# Substitutions in a nanobody against a Streptomyces Wbl-type protein

The surface this nanobody covered was mostly helical, with greasy methionine, leucine and valine side chains set among polar groups and arginines. It belongs to a 4Fe-4S Wbl-type domain-containing protein from Streptomyces. All structures and binding effects here were inferred by computation, and none was observed experimentally.

Target sequence: MHTAADLLPVPKLDGLTDQQARGATCVWDETPLTATTAIDLGERTATEGRRCFPRACRPCAMRKAMDALLAHNGSCEQCVDDHTQCPTGLGLVRAVREARW

Starting nanobody: QVQLAESGGGLVQPGGSLRLSCSASGGDLDFPFMGWYRQAPGKQRELVASIQIGGVDTTNYADSVKGRFTISRDNVEKRVYLEMNNLKPEDTAVYYCNALNDYAFYWGQGTQVTVSS

Structure prediction before any mutation:
């Protein structure tokens, strides 16, 4: 089962700072993160084999989830007709909600 | 449950202006997001303008409408507006209101905007 965070557009791994790659700062705005403030974007492996643990602050996660939803929302026939039948649309709605709280 | 209703569309000459309005009723009207999409014949529905509700509201616009269109909202009346100025023939489309609450997103029925000589 994919988490809602798996739908978010993580930046290229080779462009991350060491702190971003360790999950200590937000991958989008470099805000320092704690367990209660971080959204986990899932472990990734860079081309050279380096394991990365990208995380984001809630404001950035909210913005990225909203942007992804808005892009998907209008281009997906299922979401225009009945979003409850679209796993991607539902996942993005959940990602937005989770980033708000 | 939630219902969105658009108004304000019509026929206008190039360079003209229109103001679209969207009202919401029923259900849970706490919308962290409201926006306007448009769909021209043969094209996918595209985002035109959005307003994200937070500590400070954030607006976004498609590049093709920046500087000409303005989105705003009335949170008390649960309405969102799109002021469209300096309209061009390529703005011709059905315009749809879109809103997101904690449970789902919703579409209105659409209002036709036609920009023609």
């Amino acid at each position: 089962m994919h988490t809602a965070a798996d739908l978010l557009p993580v930046p290229k791994l080779d462009g991350l700072t060491d702190q971003q790659a360790r999950g200590a700062t937000c991958v989008w705005d470099e805000t320092p993160l704690t367990a209660t403030t971080a959204i986990d974007l899932g472990e990734r492996t860079a081309t050279e084999g380096r394991r990365c643990f990208p995380r984001a602050c809630r404001p950035c996660a909210m913005r990225k989830a909203m942007d992804a939803l808005l892009a998907h929302n209008g281009s997906c026939e299922q979401c225009v007709d009945d979003h409850t039948q679209c796993p991607t649309g539902l996942g993005l709605v959940r990602a937005v909600r989770e980033a708000r709280w | 449950q939630v219902q969105l209703a658009e108004s304000g569309g019509g026929l206008v000459q190039p360079g003209g202006s229109l103001r679209l309005s969207c009202s919401a009723s029923g259900g849970d009207l706490d919308f962290p997001f409201m926006g306007w999409y448009r769909q021209a014949p043969g094209k996918q529905r595209e985002l035109v303008a959005s307003i994200q509700i937070g500590g400070v509201d954030t607006t976004n616009y498609a590049d093709s409408v920046k500087g000409r269109f303005t989105i705003s909202r009335d949170n008390v009346e649960k309405r969102v507006y799109l002021e469209m100025n300096n309209l061009k023939p390529e703005d011709t489309a059905v315009y749809y209101c879109n809103a997101l609450n904690d449970y789902a997103f919703y579409w209105g029925q659409g209002t036709q905007v036609t920009v023609s000589s």

Numbering runs sequentially along each chain, with no antibody scheme. Each mutant was made from, and compared with, the best design so far, called the template.

## F to W at position 33, F to I at position 105

The binder's F33, in CDR1, lay against target M66 and L70, while F105, in CDR3, touched target L69, N73, C79, H83 and V93. The mutant was predicted to bind worse and was dropped. It could not be placed reliably on the target. Isoleucine may have covered too little of that broad patch, though the bulkier tryptophan could also have been responsible.

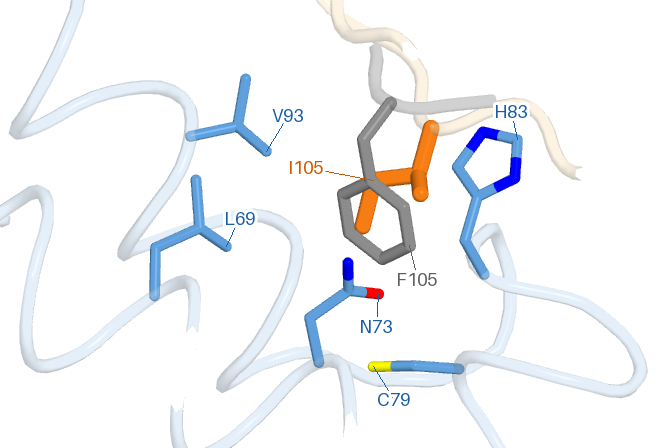
F to I at position 105 beside target L69, N73, C79, H83 and V93, with the old side chain gray, the new one orange and target residues blue. The close-ups each come from a single predicted structure, whose polar contacts are dashed; a bond that most other predictions lack is treated as absent in the text.

## P to M at position 32, A to V at position 104

P32 in CDR1 touched target R100, and A104 in CDR3 touched target H83. Predicted binding hardly moved, so the template stayed. Both contacts survived, and M32 reached target V96 as the binder's L100 lost it, perhaps an even trade.

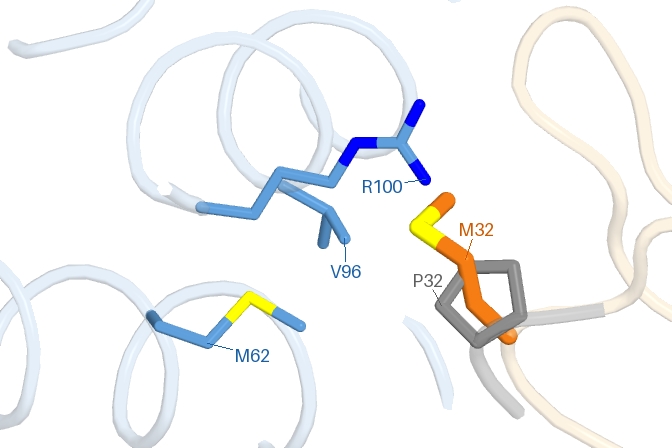
P to M at position 32, with target M62, V96 and R100.

## Q to L at position 52, D to T at position 102

Q52 in CDR2 rested on target M66. D102 in CDR3 lay against target R97 and formed a salt bridge with target R100. By the model, this mutant was less likely to bind, and it was discarded. Its binding geometry was uncertain, leaving no contacts to show which substitution mattered.

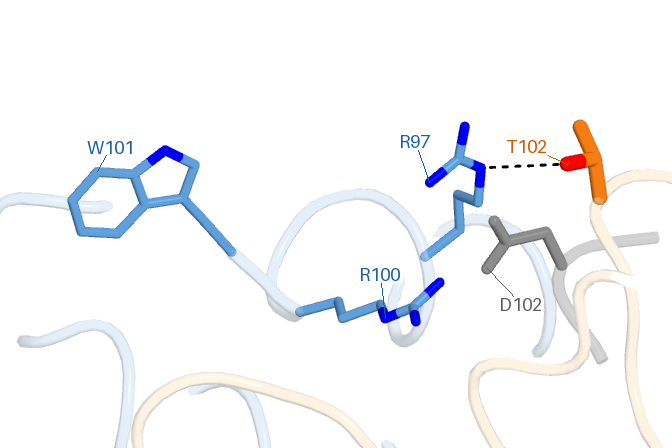
D to T at position 102, with target R97, R100 and W101.

## D to E at position 102

This substitution lengthened the acid that paired with target R100. It was computed to be neutral and was not kept. E102 lost the salt bridge but stayed against target R97, and both it and the binder's P32 reached target W101, which may have compensated.

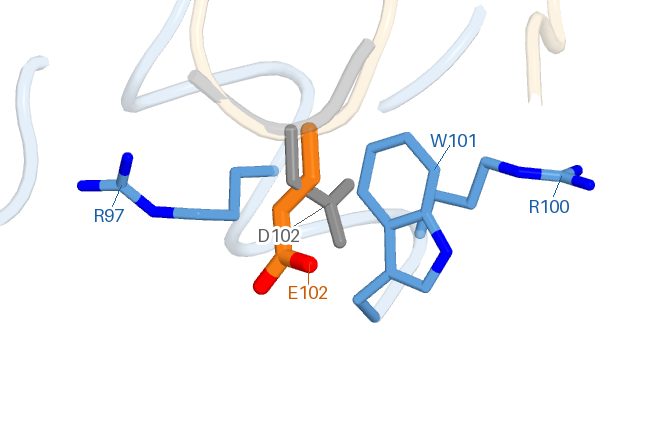
D to E at position 102, with target R97, R100 and W101.

## Y to L at position 103, F to I at position 105

Y103 in CDR3 only grazed target H83 and V93, whereas F105 sat in the broad patch around target L69 and N73. Removing both rings was computed to be unfavorable, and the template stood. No dependable complex emerged. This second setback involving isoleucine cast suspicion on position 105 without isolating it.

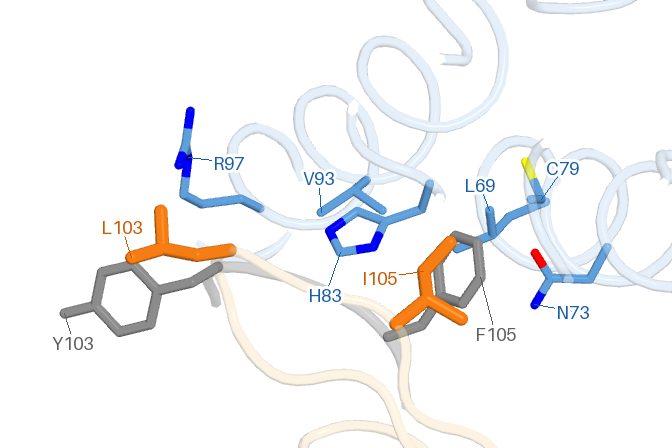
Y to L at position 103 and F to I at position 105, with target L69, N73, C79, H83, V93 and R97.

## Y to F at position 103, F to R at position 105

Here the lightly engaged Y103 lost its hydroxyl, and the ring touching target L69, C79 and V93 became a charged chain. The model judged binding less likely, so neither substitution was retained. It found no convincing arrangement, plausibly because arginine suited that largely nonpolar patch poorly.

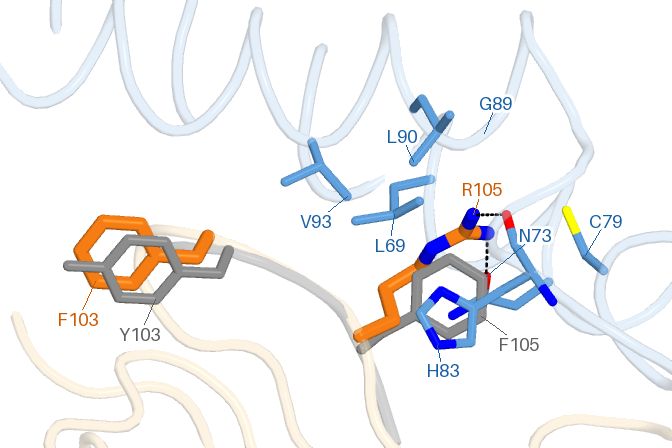
Y to F at position 103 and F to R at position 105, with target L69, N73, C79, H83, G89, L90 and V93.

## P to I at position 32, Q to E at position 52

P32 had been touching target R100, and Q52 target M66. This mutant was predicted to bind better and became the template. I32 kept its predecessor's contact, while E52 formed a salt bridge with target R63. The binder's Q44 gained a hydrogen bond to the target S75 backbone, and its L100 lost target V96. The charge pair was an attractive explanation, although neither substitution was tested alone.

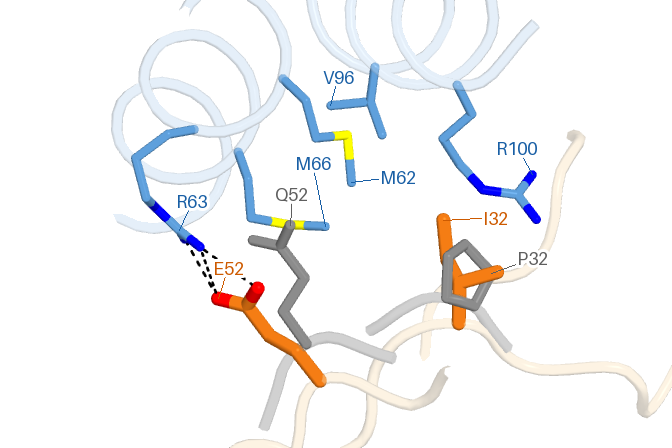
P to I at position 32 and Q to E at position 52, with target M62, R63, M66, V96 and R100.

## F to Y at position 33, D to E at position 102

F33 contacted target M66 and L70. In this template, D102 had a backbone hydrogen bond with target R97 as well as its salt bridge to target R100. The pair left predicted binding about the same and was set aside. Y33 kept both contacts and E102 kept the hydrogen bond, suggesting that the lost salt bridge counted for little.

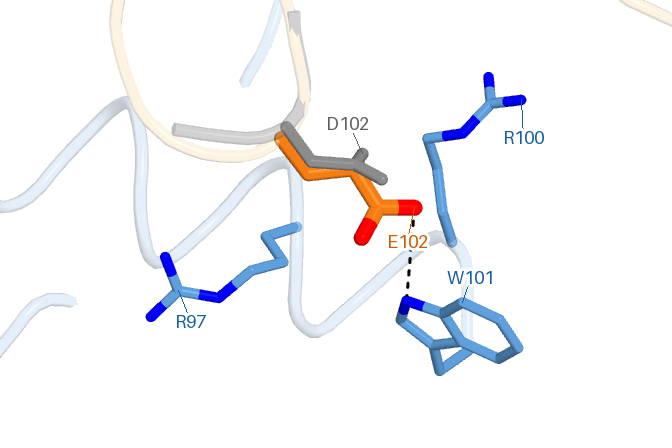
D to E at position 102, with target R97, R100 and W101.

## D to R at position 102

Arginine reversed the charge facing target R97 and R100. Binding was about as likely as before, by the model, and the template was unchanged. R102 kept the backbone hydrogen bond and, along with the binder's I32, touched target W101. The binder's I53 also gained a backbone hydrogen bond with target R100. These gains may have offset the missing charge pair.

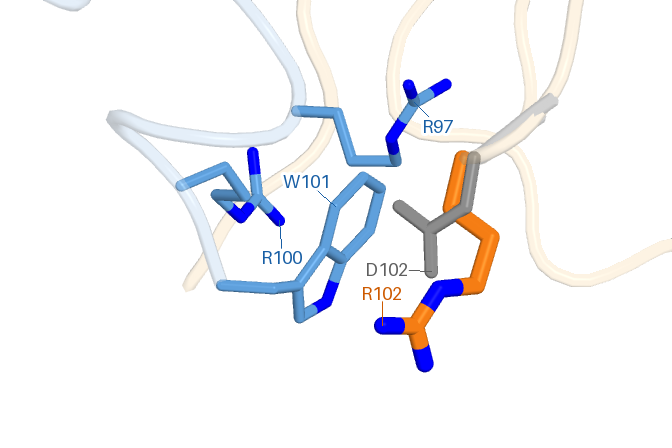
D to R at position 102, with target R97, R100 and W101.

## E to Y at position 52

A ring replaced the glutamate that paired with target R63. The substitution was computed to be unfavorable, and E52 stayed. Y52 settled against target M62 and M66, but those nonpolar contacts apparently could not replace the salt bridge.

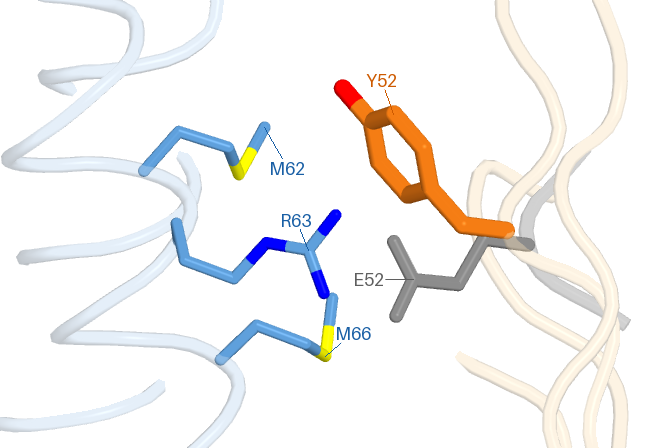
E to Y at position 52, with target M62, R63 and M66.

## E to Y at position 52, D to Q at position 102

This mutant removed the acids paired with target R63 and R100, respectively. It was predicted to bind worse and went no further. Y52 again touched the two target methionines, and Q102 retained only the backbone hydrogen bond with target R97. Since tyrosine alone had been unfavorable, glutamine need not have contributed.

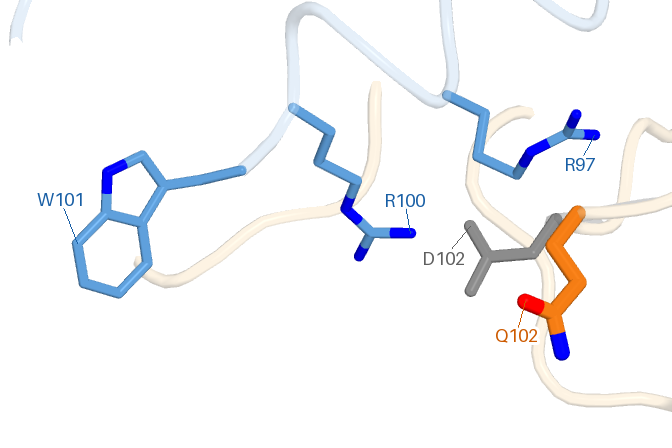
D to Q at position 102, with target R97, R100 and W101.

## L to F at position 100, D to A at position 102

The binder's L100, in CDR3, nestled among target M66, L69 and V93, while D102 engaged target R97 and R100. The model made this mutant less likely to bind, and it was rejected. A102 held on to target R97 without the salt bridge, and F100 lost target V93. The binder's F33 and Q44 also lost interactions, so the larger ring may have shifted the fit.

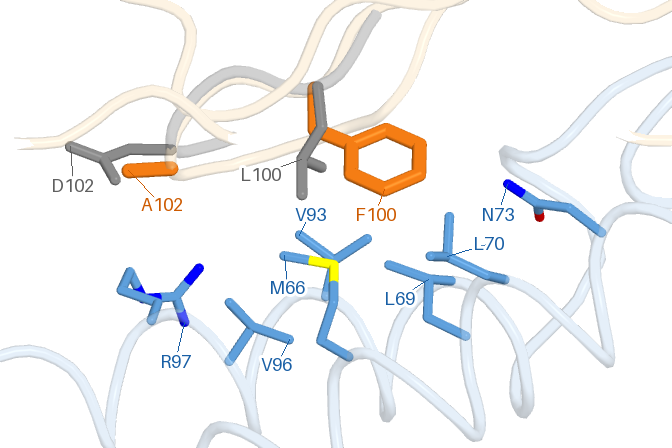
L to F at position 100 and D to A at position 102, with target M66, L69, L70, N73, V93, V96 and R97.

## E to F at position 52, A to G at position 104

E52 supplied the salt bridge to target R63, while A104 now only brushed target H83 and V93. Predicted binding was worse, so the template remained. F52 touched target M66, G104 stayed marginal, and the binder's Q44 and W107 lost hydrogen bonds to the target backbone. Losing the acid was the likelier cause, given the tyrosine result.

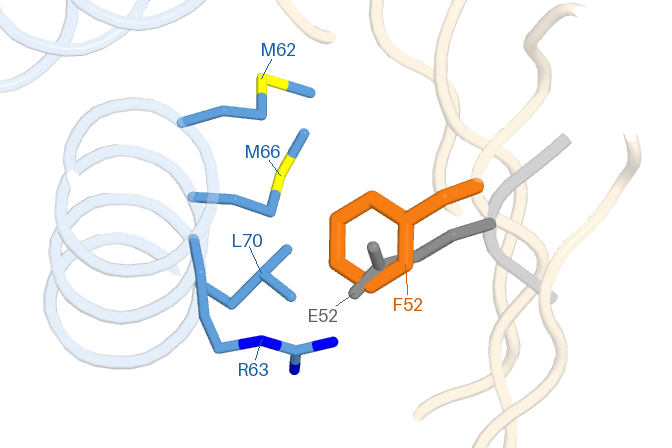
E to F at position 52, with target M62, R63, M66 and L70.

## D to R at position 102, Y to W at position 103

D102 engaged target R97 and R100, and Y103 made only glancing contact with target V93 and R97. Together the substitutions were computed to be favorable, and both entered the template. W103 lay against target R97, R102 touched target R97 and W101, and the binder's I32 gained target M66 and W101. Arginine alone had been neutral, so the gain probably needed tryptophan, whose broad ring suits contact with an arginine.

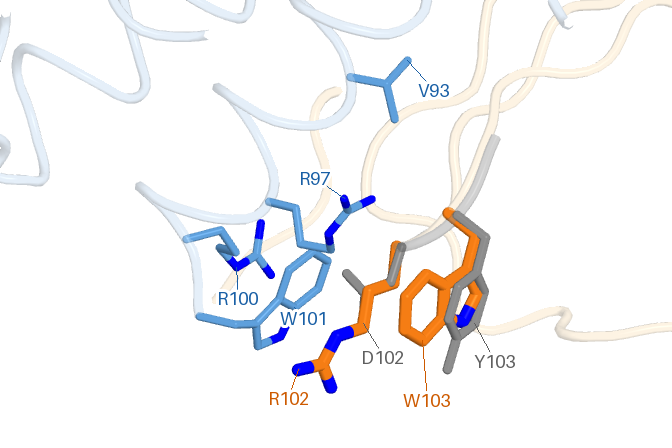
D to R at position 102 and Y to W at position 103, with target V93, R97, R100 and W101.

## F to Y at position 33, L to F at position 100

F33 now touched just target L70, and the binder's L100 still met target M66, L69 and V93. This mutant was predicted to bind worse and was not carried forward. Y33 kept its contact, but F100 again missed target V93, and the binder's Y37 and Q44 lost hydrogen bonds. Y33 had appeared in a neutral mutant, making F100 the stronger suspect.

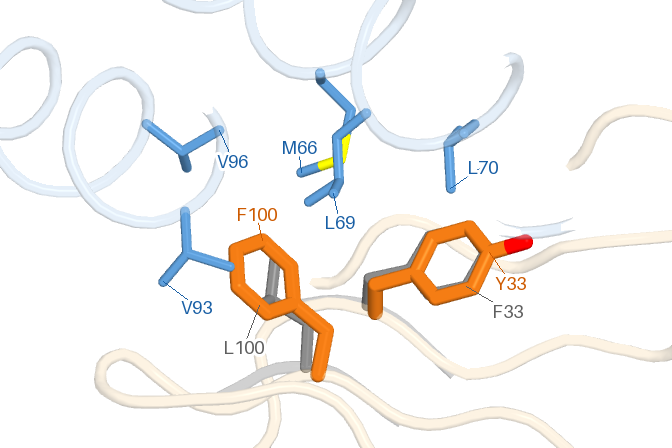
F to Y at position 33 and L to F at position 100, with target M66, L69, L70, V93 and V96.

## F to Q at position 33

A flexible amide replaced the ring resting on target L70. The mutant was more likely to bind, by the model, and took over as template. Q33 touched target M66 and L70, the binder's L47 regained target L70, and F105 made a backbone hydrogen bond with target H83. Some interactions of the binder's I32, Y37 and A104 disappeared. The slimmer side chain may have let the surfaces settle together better.

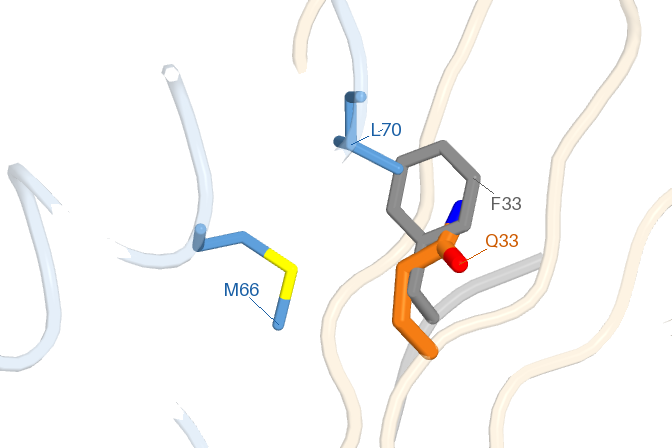
F to Q at position 33, with target M66 and L70.

## Q to L at position 33, E to G at position 52

Q33 contacted target M66 and L70, and E52 paired with target R63 while lying near the like-charged target D67. The mutant was predicted to bind far worse and was abandoned. It had no trustworthy placement. Removing the salt bridge probably contributed, but leucine's share could not be separated.

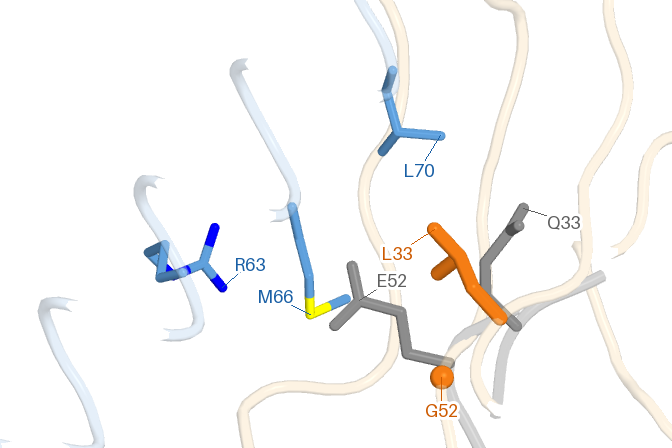
Q to L at position 33 and E to G at position 52, with target R63, M66 and L70.

## S to I at position 50

S50 in CDR2 made only slight contact with target L70. Isoleucine was computed to be strongly unfavorable, and serine stayed. I50 reached target L70, but the binder's L47 lost that residue and Q33 lost both its contacts. Although F105 gained target C79, H83 and V93, the branched side chain seemed to have crowded out its neighbors.

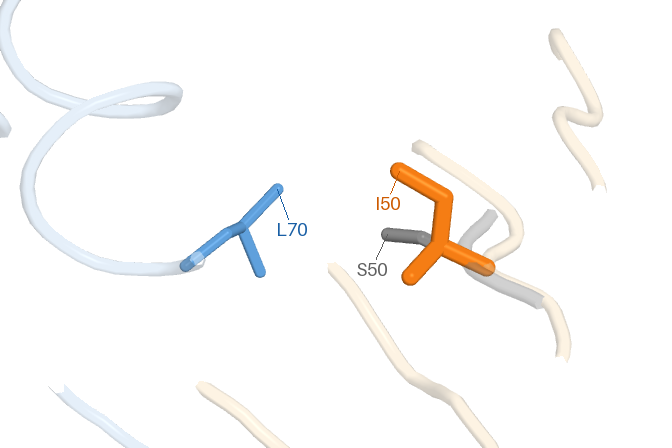
S to I at position 50, with target L70.

## The resulting design and what the target favors

The best design overall carried P to I at position 32, F to Q at 33, Q to E at 52, D to R at 102 and Y to W at 103. It was predicted to bind far better than the start, with moderate confidence in the modelled interface.

Final nanobody: QVQLAESGGGLVQPGGSLRLSCSASGGDLDFIQMGWYRQAPGKQRELVASIEIGGVDTTNYADSVKGRFTISRDNVEKRVYLEMNNLKPEDTAVYYCNALNRWAFYWGQGTQVTVSS

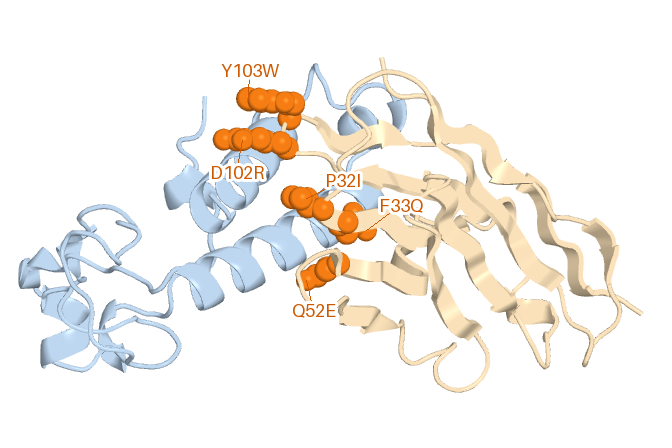
The final complex, with the target pale blue, the binder pale orange and side chains that differ from the start as orange spheres.

The predictions favored a nonpolar center, with binder L100 against target M66, L69 and V93, and binder F105 against target L69 and N73. Every mutant replacing either fared worse, though each carried a second substitution. Binder framework residues Y37, Q44, R45, L47 and W107, never varied, covered the target from L70 to V80.

Around that center, the model preferred an acid at binder position 52 for target R63, glutamine over phenylalanine at 33, and small serine at 50. Near target R97, R100 and W101, it favored binder W103 alongside R102, with I32 nearby, and position 102 did not need an acid. The predictions argued against rings at binder positions 52 and 100, loss of the ring at 105, and extra bulk at 50 beside target L70.